The target was an HPt domain-containing protein from Caulobacteraceae.

Target sequence: MGNDPLAPLRARFTQRCVDDVATLRSLLNQDPVVRREPLRMLAHRLSGIAGSFGHTSLSTLAGDIDYDLTQDQLVTDEKLSELVTALELIIREVRGSGPTGS

Starting minibinder sequence: MIIRILRRLIRVLRRLVRLLRRGEDEEIIRQAYNQVRRLMNALRDNGIPVAPIGENYNFARRAMQPPSEEFLEYLEEMANMLERYVREQEQ

In silico complex, binder last:
Amino acid sequence: MGNDPLAPLRARFTQRCVDDVATLRSLLNQDPVVRREPLRMLAHRLSGIAGSFGHTSLSTLAGDIDYDLTQDQLVTDEKLSELVTALELIIREVRGSGPTGS
Amino acid sequence: MIIRILRRLIRVLRRLVRLLRRGEDEEIIRQAYNQVRRLMNALRDNGIPVAPIGENYNFARRAMQPPSEEFLEYLEEMANMLERYVREQEQ
């Protein structure tokens, strides 16, 4: 069984997902106009990086948010919550893989 | 044969980073991205368990905006990690 030479980079991405969840939850508490630029920057970065690790659905969702904000559209709390949920699923898959059961 | 695939992948990754930083034509960037994807698939076919890069059309659409520096750093680090792996295999 060969090593994955990119495993450390994947771990960095997972930790970034954790940090992004915290950021997004803070942004959910802010006015949609006030949060627009921080959200756009986060979505833009996430869209590119997530795609690099094969997380196509996350990349697409983040990219749609990025595009909407670039077109001066506001993004709803529901859409941000979808992004948080997508990130949390990735985090859970990495950390919760295979319960050992007793 | 795996070393040859890895060396080519390293070169194409570094070229992709340069193309992205220069804001090159979308089709040129897409071709480089597709080559990275194909080389990663070839590595997996030869037993190196690398994850596929995401869909290139989503990546190309975002290339119409300047890529984030963090994204470019991920691609550069990917090339660096693969280069370290190659050096370890050649010892």

All structures and binding outcomes were predictions drawn from modeled complexes, and none was measured.

Upon replacement of Q with Y at binder position 65, the complex was predicted to form less readily. From its loop, the glutamine had rested against target H44 and hydrogen-bonded to target D66. Tyrosine kept no stable contact, suggesting that its rigid ring fitted this polar site poorly.

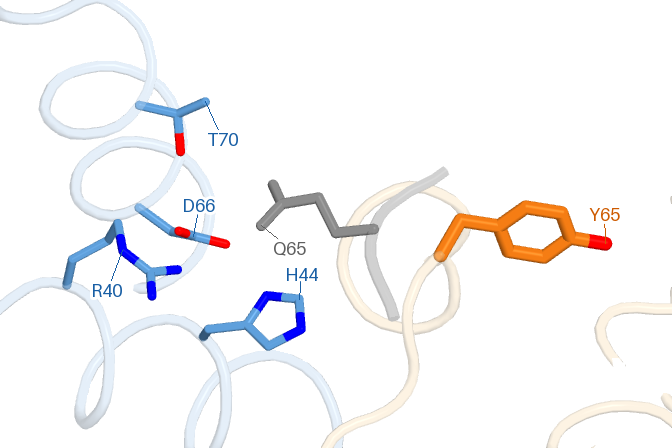
Q to Y at position 65, with the old side chain in gray, the new one in orange, and target R40, H44, D66 and T70 in blue. Dashes in these pictures mark polar contacts in a single prediction; some don't hold up in repeat predictions, and the text doesn't count them.

Given E to Y at position 77, in the third helix, expected binding was greatly diminished. The glutamate had lain against target L9, whereas the variant could not be placed reliably on the target. That contact alone did not explain so large a loss.

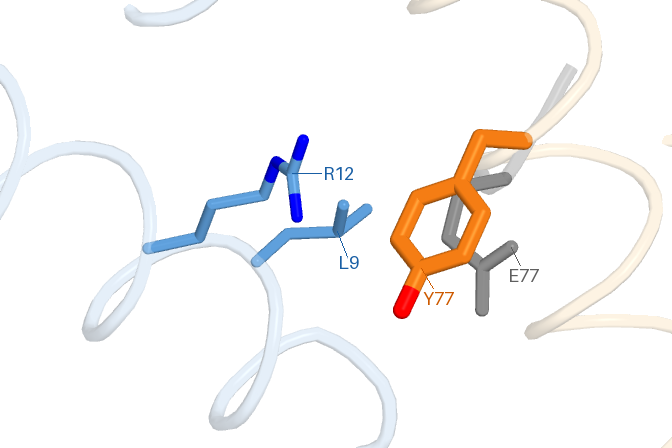
E to Y at position 77, beside target L9 and R12.

The design combining R to K at position 62, E to K at 70 and L to A at 75 was predicted to bind far less avidly than the parent, and no credible complex emerged. Binder R62 had hydrogen-bonded to the backbone of target G63, E70 had formed salt bridges with target R16 and R45, and L75 had grazed target S52. Placing a positive charge beside those arginines was a plausible cause, though it was not tested alone.

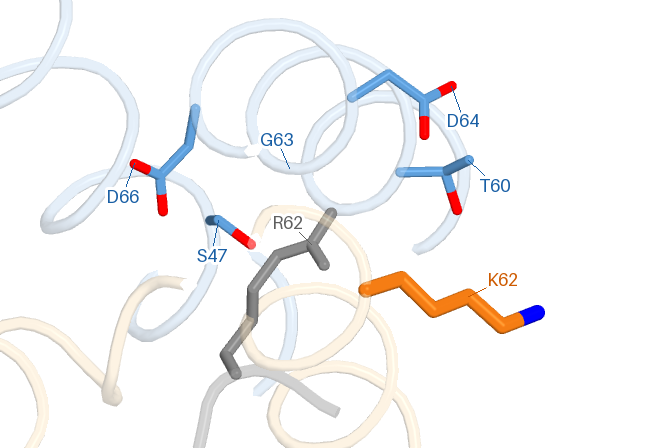
R to K at position 62, overlaid on the parent's pose, near target G63, D64 and D66.

Incorporating I to W at position 48, P to E at 52 and E to D at 70 reduced predicted affinity. Binder W48 still met target P5, but E52 lacked the proline's backbone hydrogen bond to target G54, and neighboring loop contacts fell away. Binder D70 retained target R45 while losing R16 and I49, so reach may have mattered there as well as charge.

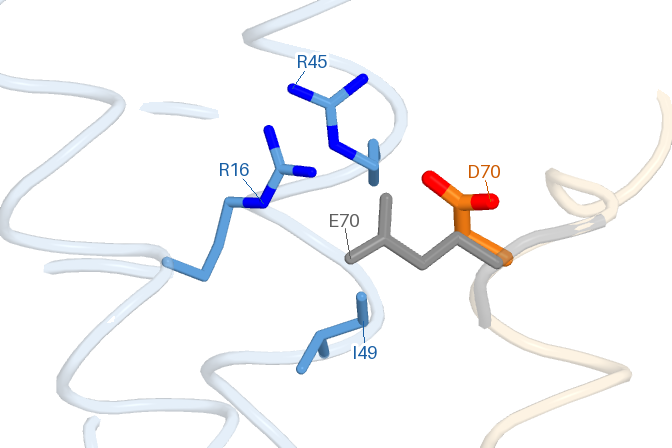
E to D at position 70, with target R16, R45 and I49.

The design with A to Q at position 51 probably bound more strongly, according to the model, and became the parent. The loop alanine had only skimmed target R10 and F53, whereas glutamine packed against both, presumably because its longer side chain spanned the gap.

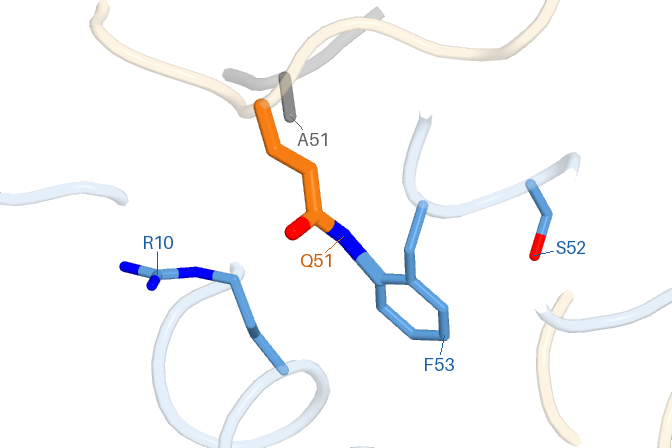
A to Q at position 51, with target R10, S52 and F53.

Upon replacement of P with A at position 67, the modeled complex formed about as readily, and the parent was retained. Both residues only brushed target H44, suggesting that this loop position did not need proline's rigidity.

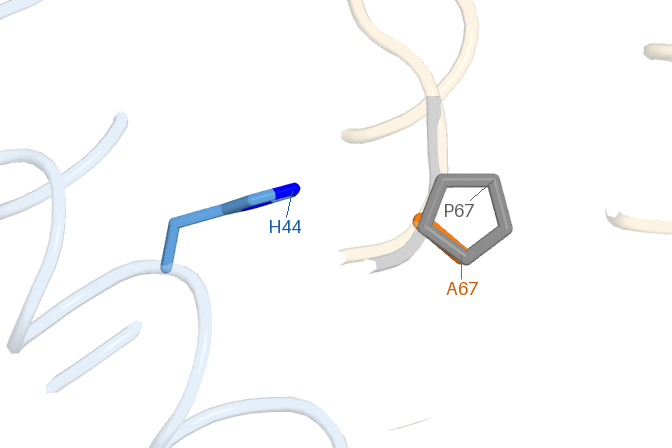
P to A at position 67, beside target H44.

Given V to Q at position 50, P to D at 67 and E to L at 73, the model expected much weaker binding and found no convincing placement. Binder V50 had sat against target P5 and L6, while P67 and E73 had only marginal contact with target H44 and R12, respectively. A polar amide may have suited the nonpolar patch poorly, although its effect could not be separated from the others.

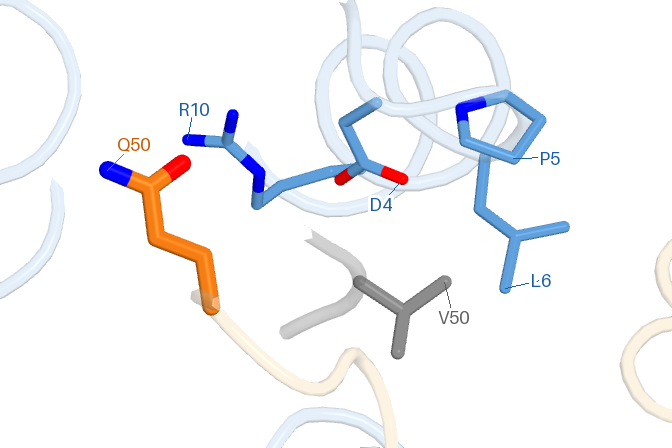
V to Q at position 50, overlaid on the parent's pose, with target D4, P5, L6 and R10.

The design carrying Y to E at position 33, I to T at 53 and Y to I at 57 was expected to bind far less avidly. Binder I53 had leaned on target S52, and both tyrosines had lightly touched the target, but none of the new residues held a contact. The binder shifted, gaining some loop contacts but losing the backbone hydrogen bond from its G54 to target G51. The larger original side chains may have helped to position that loop.

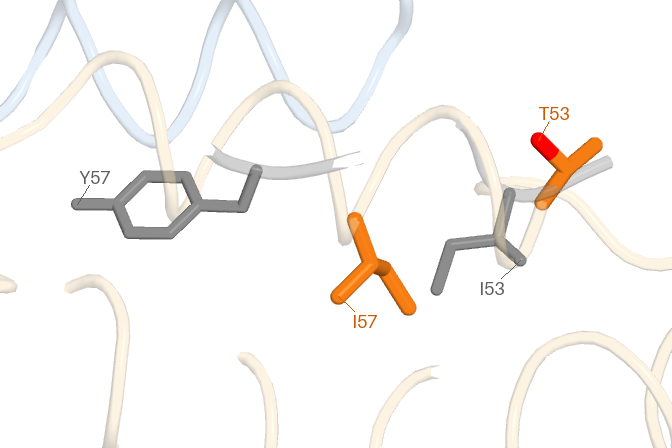
Y to I at position 57 and I to T at 53, with the old binder overlaid on the new pose.

Incorporating I to M at position 53 and M to A at 81 boosted predicted affinity, and both replacements were carried forward. Binder M53 preserved the loop's contact with target S52. In the third helix, alanine gave up methionine's packing against target L6, P8 and L9, merely grazing P5 and L6, while binder M40 newly reached target L6. Removing bulk may have let the surfaces settle differently, but neither replacement could be credited alone.

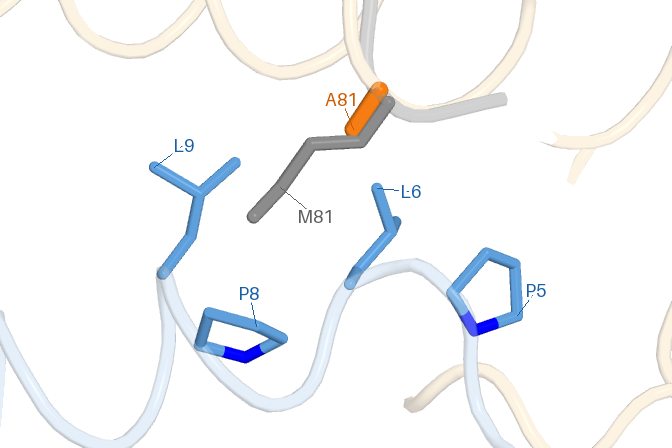
M to A at position 81, with target P5, L6, P8 and L9.

The design with E to Q at position 55 and Y to I at 74 probably bound less strongly, by the model's estimate. Loop position 55 remained peripheral. Binder Y74 had covered target R12, F13, I49 and F53, of which isoleucine kept only I49 and F53. In this design, a new contact between binder R62 and target Y67 apparently did not offset the loss.

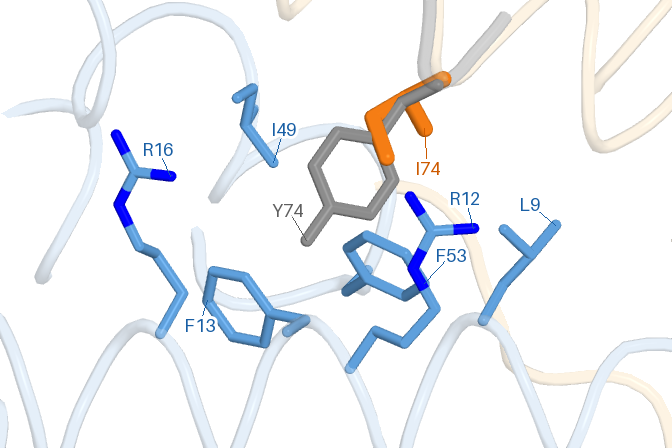
Y to I at position 74, with target R12, F13, I49 and F53.

Upon replacement of V with I at position 50, the complex was predicted to form less readily. Isoleucine kept target L6 but lost P5, and binder M40 also parted from target L6. A single added methylene group thus seemed enough to disturb the loop's fit.

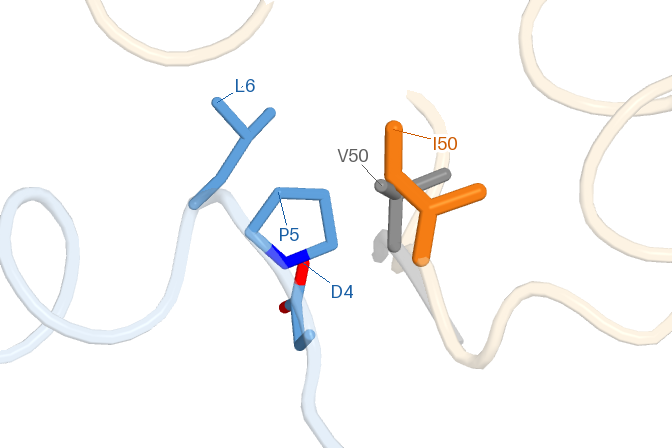
V to I at position 50, beside target D4, P5 and L6.

Given E to R at position 55, M to F at 78 and L to M at 82, expected binding was sharply diminished. Binder R55 lost the glutamate's faint contacts, F78 retained target L6 and L9, and M82 kept target L6 but released P5. Elsewhere, binder P49 gained a hydrogen bond, while M40, N56 and Y57 lost contacts. Reshaping the helix's nonpolar face may have unsettled the wider interface.

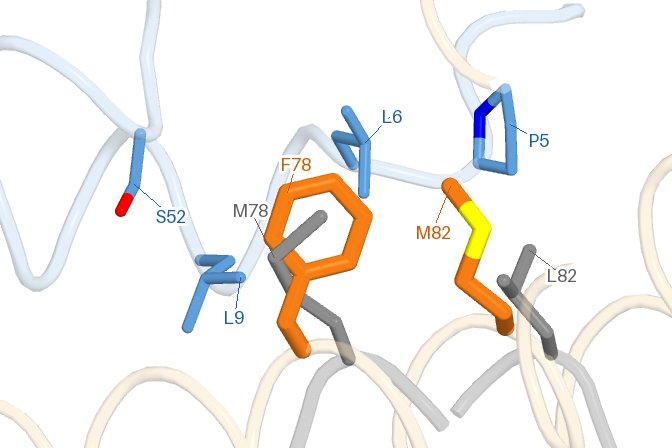
M to F at position 78 and L to M at 82, with target P5, L6, L9 and S52.

The design combining G to S at position 54, F to H at 71 and Y to V at 74 was predicted to bind more avidly than the parent, which it replaced. Binder S54 kept the backbone bond to target G51 and added a hydrogen bond to target T56. Binder H71 lay against target G48 and I49, as phenylalanine had, but also hydrogen-bonded to the target's G48 backbone and S52. Binder Q51 exchanged its contact with target F53 for a hydrogen bond to the backbone of target G54. Valine at 74, like isoleucine earlier, reached only target I49 and F53, so the new polar interactions may have outweighed the reduced packing.

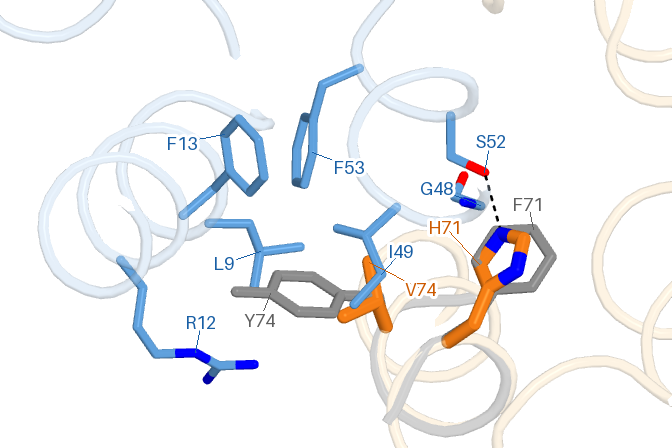
Y to V at position 74 and F to H at 71, with target G48, I49, S52 and F53.

Incorporating Q to E at position 35 and P to G at 49 left predicted affinity essentially unaltered, and neither was kept. Position 35, in the second helix, made no lasting contact either way. Binder G49 traded proline's packing against target G2, N3 and D4 for a backbone hydrogen bond to N3, perhaps an even exchange.

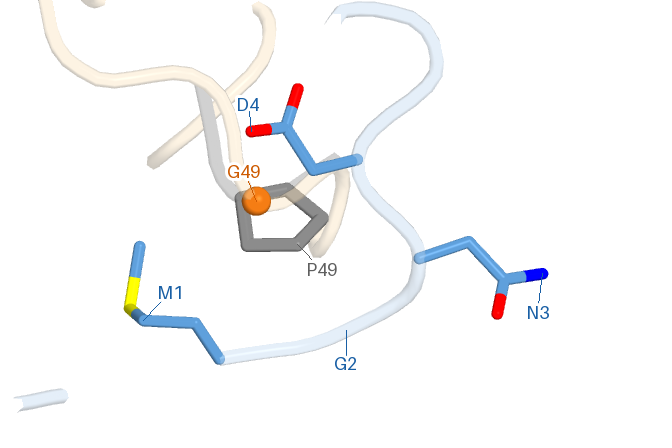
P to G at position 49, with target M1, G2, N3 and D4.

The design with P to I at position 52 and M to I at 78 probably bound much less strongly, as modeled. Position 52 touched the target only lightly before and after, while I78 kept target L6, L9 and F53 but lost S52. Although binder S54 gained a hydrogen bond, binder I48 and P49 lost contacts with target N3, D4 and P5. Removing the proline may have loosened the loop, and β-branched isoleucine may have suited the helix less well.

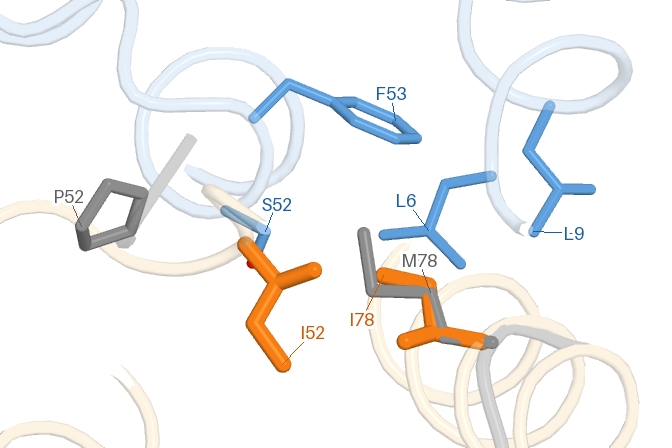
M to I at position 78 and P to I at 52, with target L6, L9, S52 and F53.

Upon the replacements Q to R at position 31, Q to E at 35 and E to R at 76, the modeled complex formed about as readily, and the parent stood. None of these helical positions engaged the target steadily, before or after. Binder F59 gained contact with target G48 and binder R62 a salt bridge with target D64, while binder R61 left target Y67, with no evident net benefit.

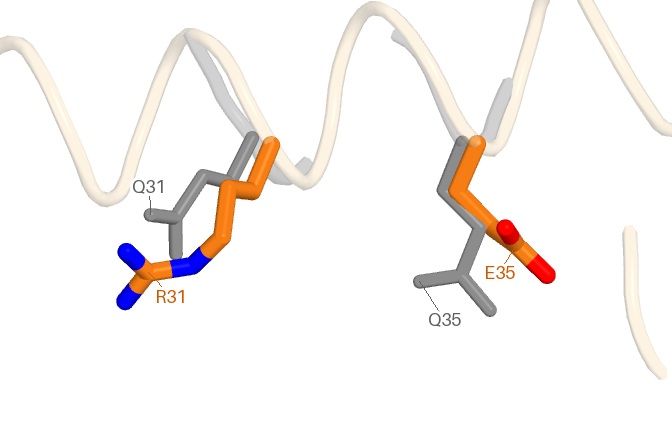
Q to R at position 31 and Q to E at 35, with no target residue close enough to show.

The best design overall therefore carried A to Q at position 51, I to M at 53, G to S at 54, F to H at 71, Y to V at 74 and M to A at 81. It was predicted to bind far better than the starting design, through a confidently modeled interface.

Final sequence: MIIRILRRLIRVLRRLVRLLRRGEDEEIIRQAYNQVRRLMNALRDNGIPVQPMSENYNFARRAMQPPSEEHLEVLEEMANALERYVREQEQ

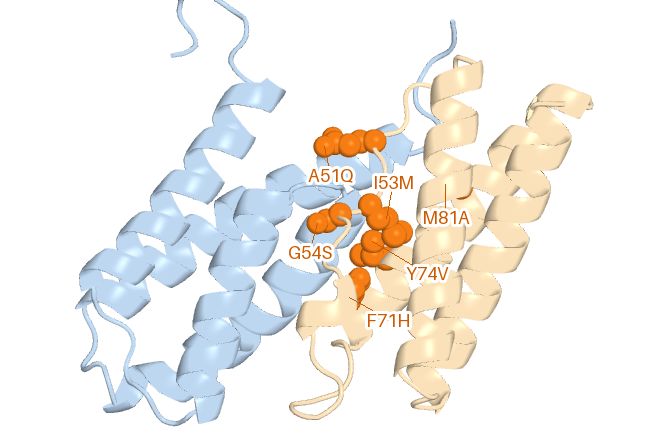
The final complex, with the target in pale blue, the binder in pale orange and the side chains that differ from the start as orange spheres.

Taken together, the predictions favored an interface carried by the binder's long loop and third helix. In the loop, single replacements supported a compact valine at 50 against target P5, a glutamine at 51 long enough to reach the target, and a hydrogen-bonding glutamine at 65 facing target R40 and D66. In the helix, they supported glutamate over tyrosine at 77, which paired with target R12 in the final complex.

Combined replacements pointed, less certainly, to glutamate at 70 for target R16 and R45, and to hydrogen-bonding serine at 54 and histidine at 71 for target T56, G48 and S52. They also favored nonpolar methionine at 78 and leucine at 82 over the target's P5, L6 and L9 patch, with proline at 52 and methionine at 53 in the loop. Smaller residues at 74 and 81 were accepted only alongside other changes. The predictions argued against tyrosine at 65 or 77 and added bulk at 50 and, more tentatively, against a polar residue at 50, a shortened or positive side chain at 70, and an aromatic or β-branched one at 78.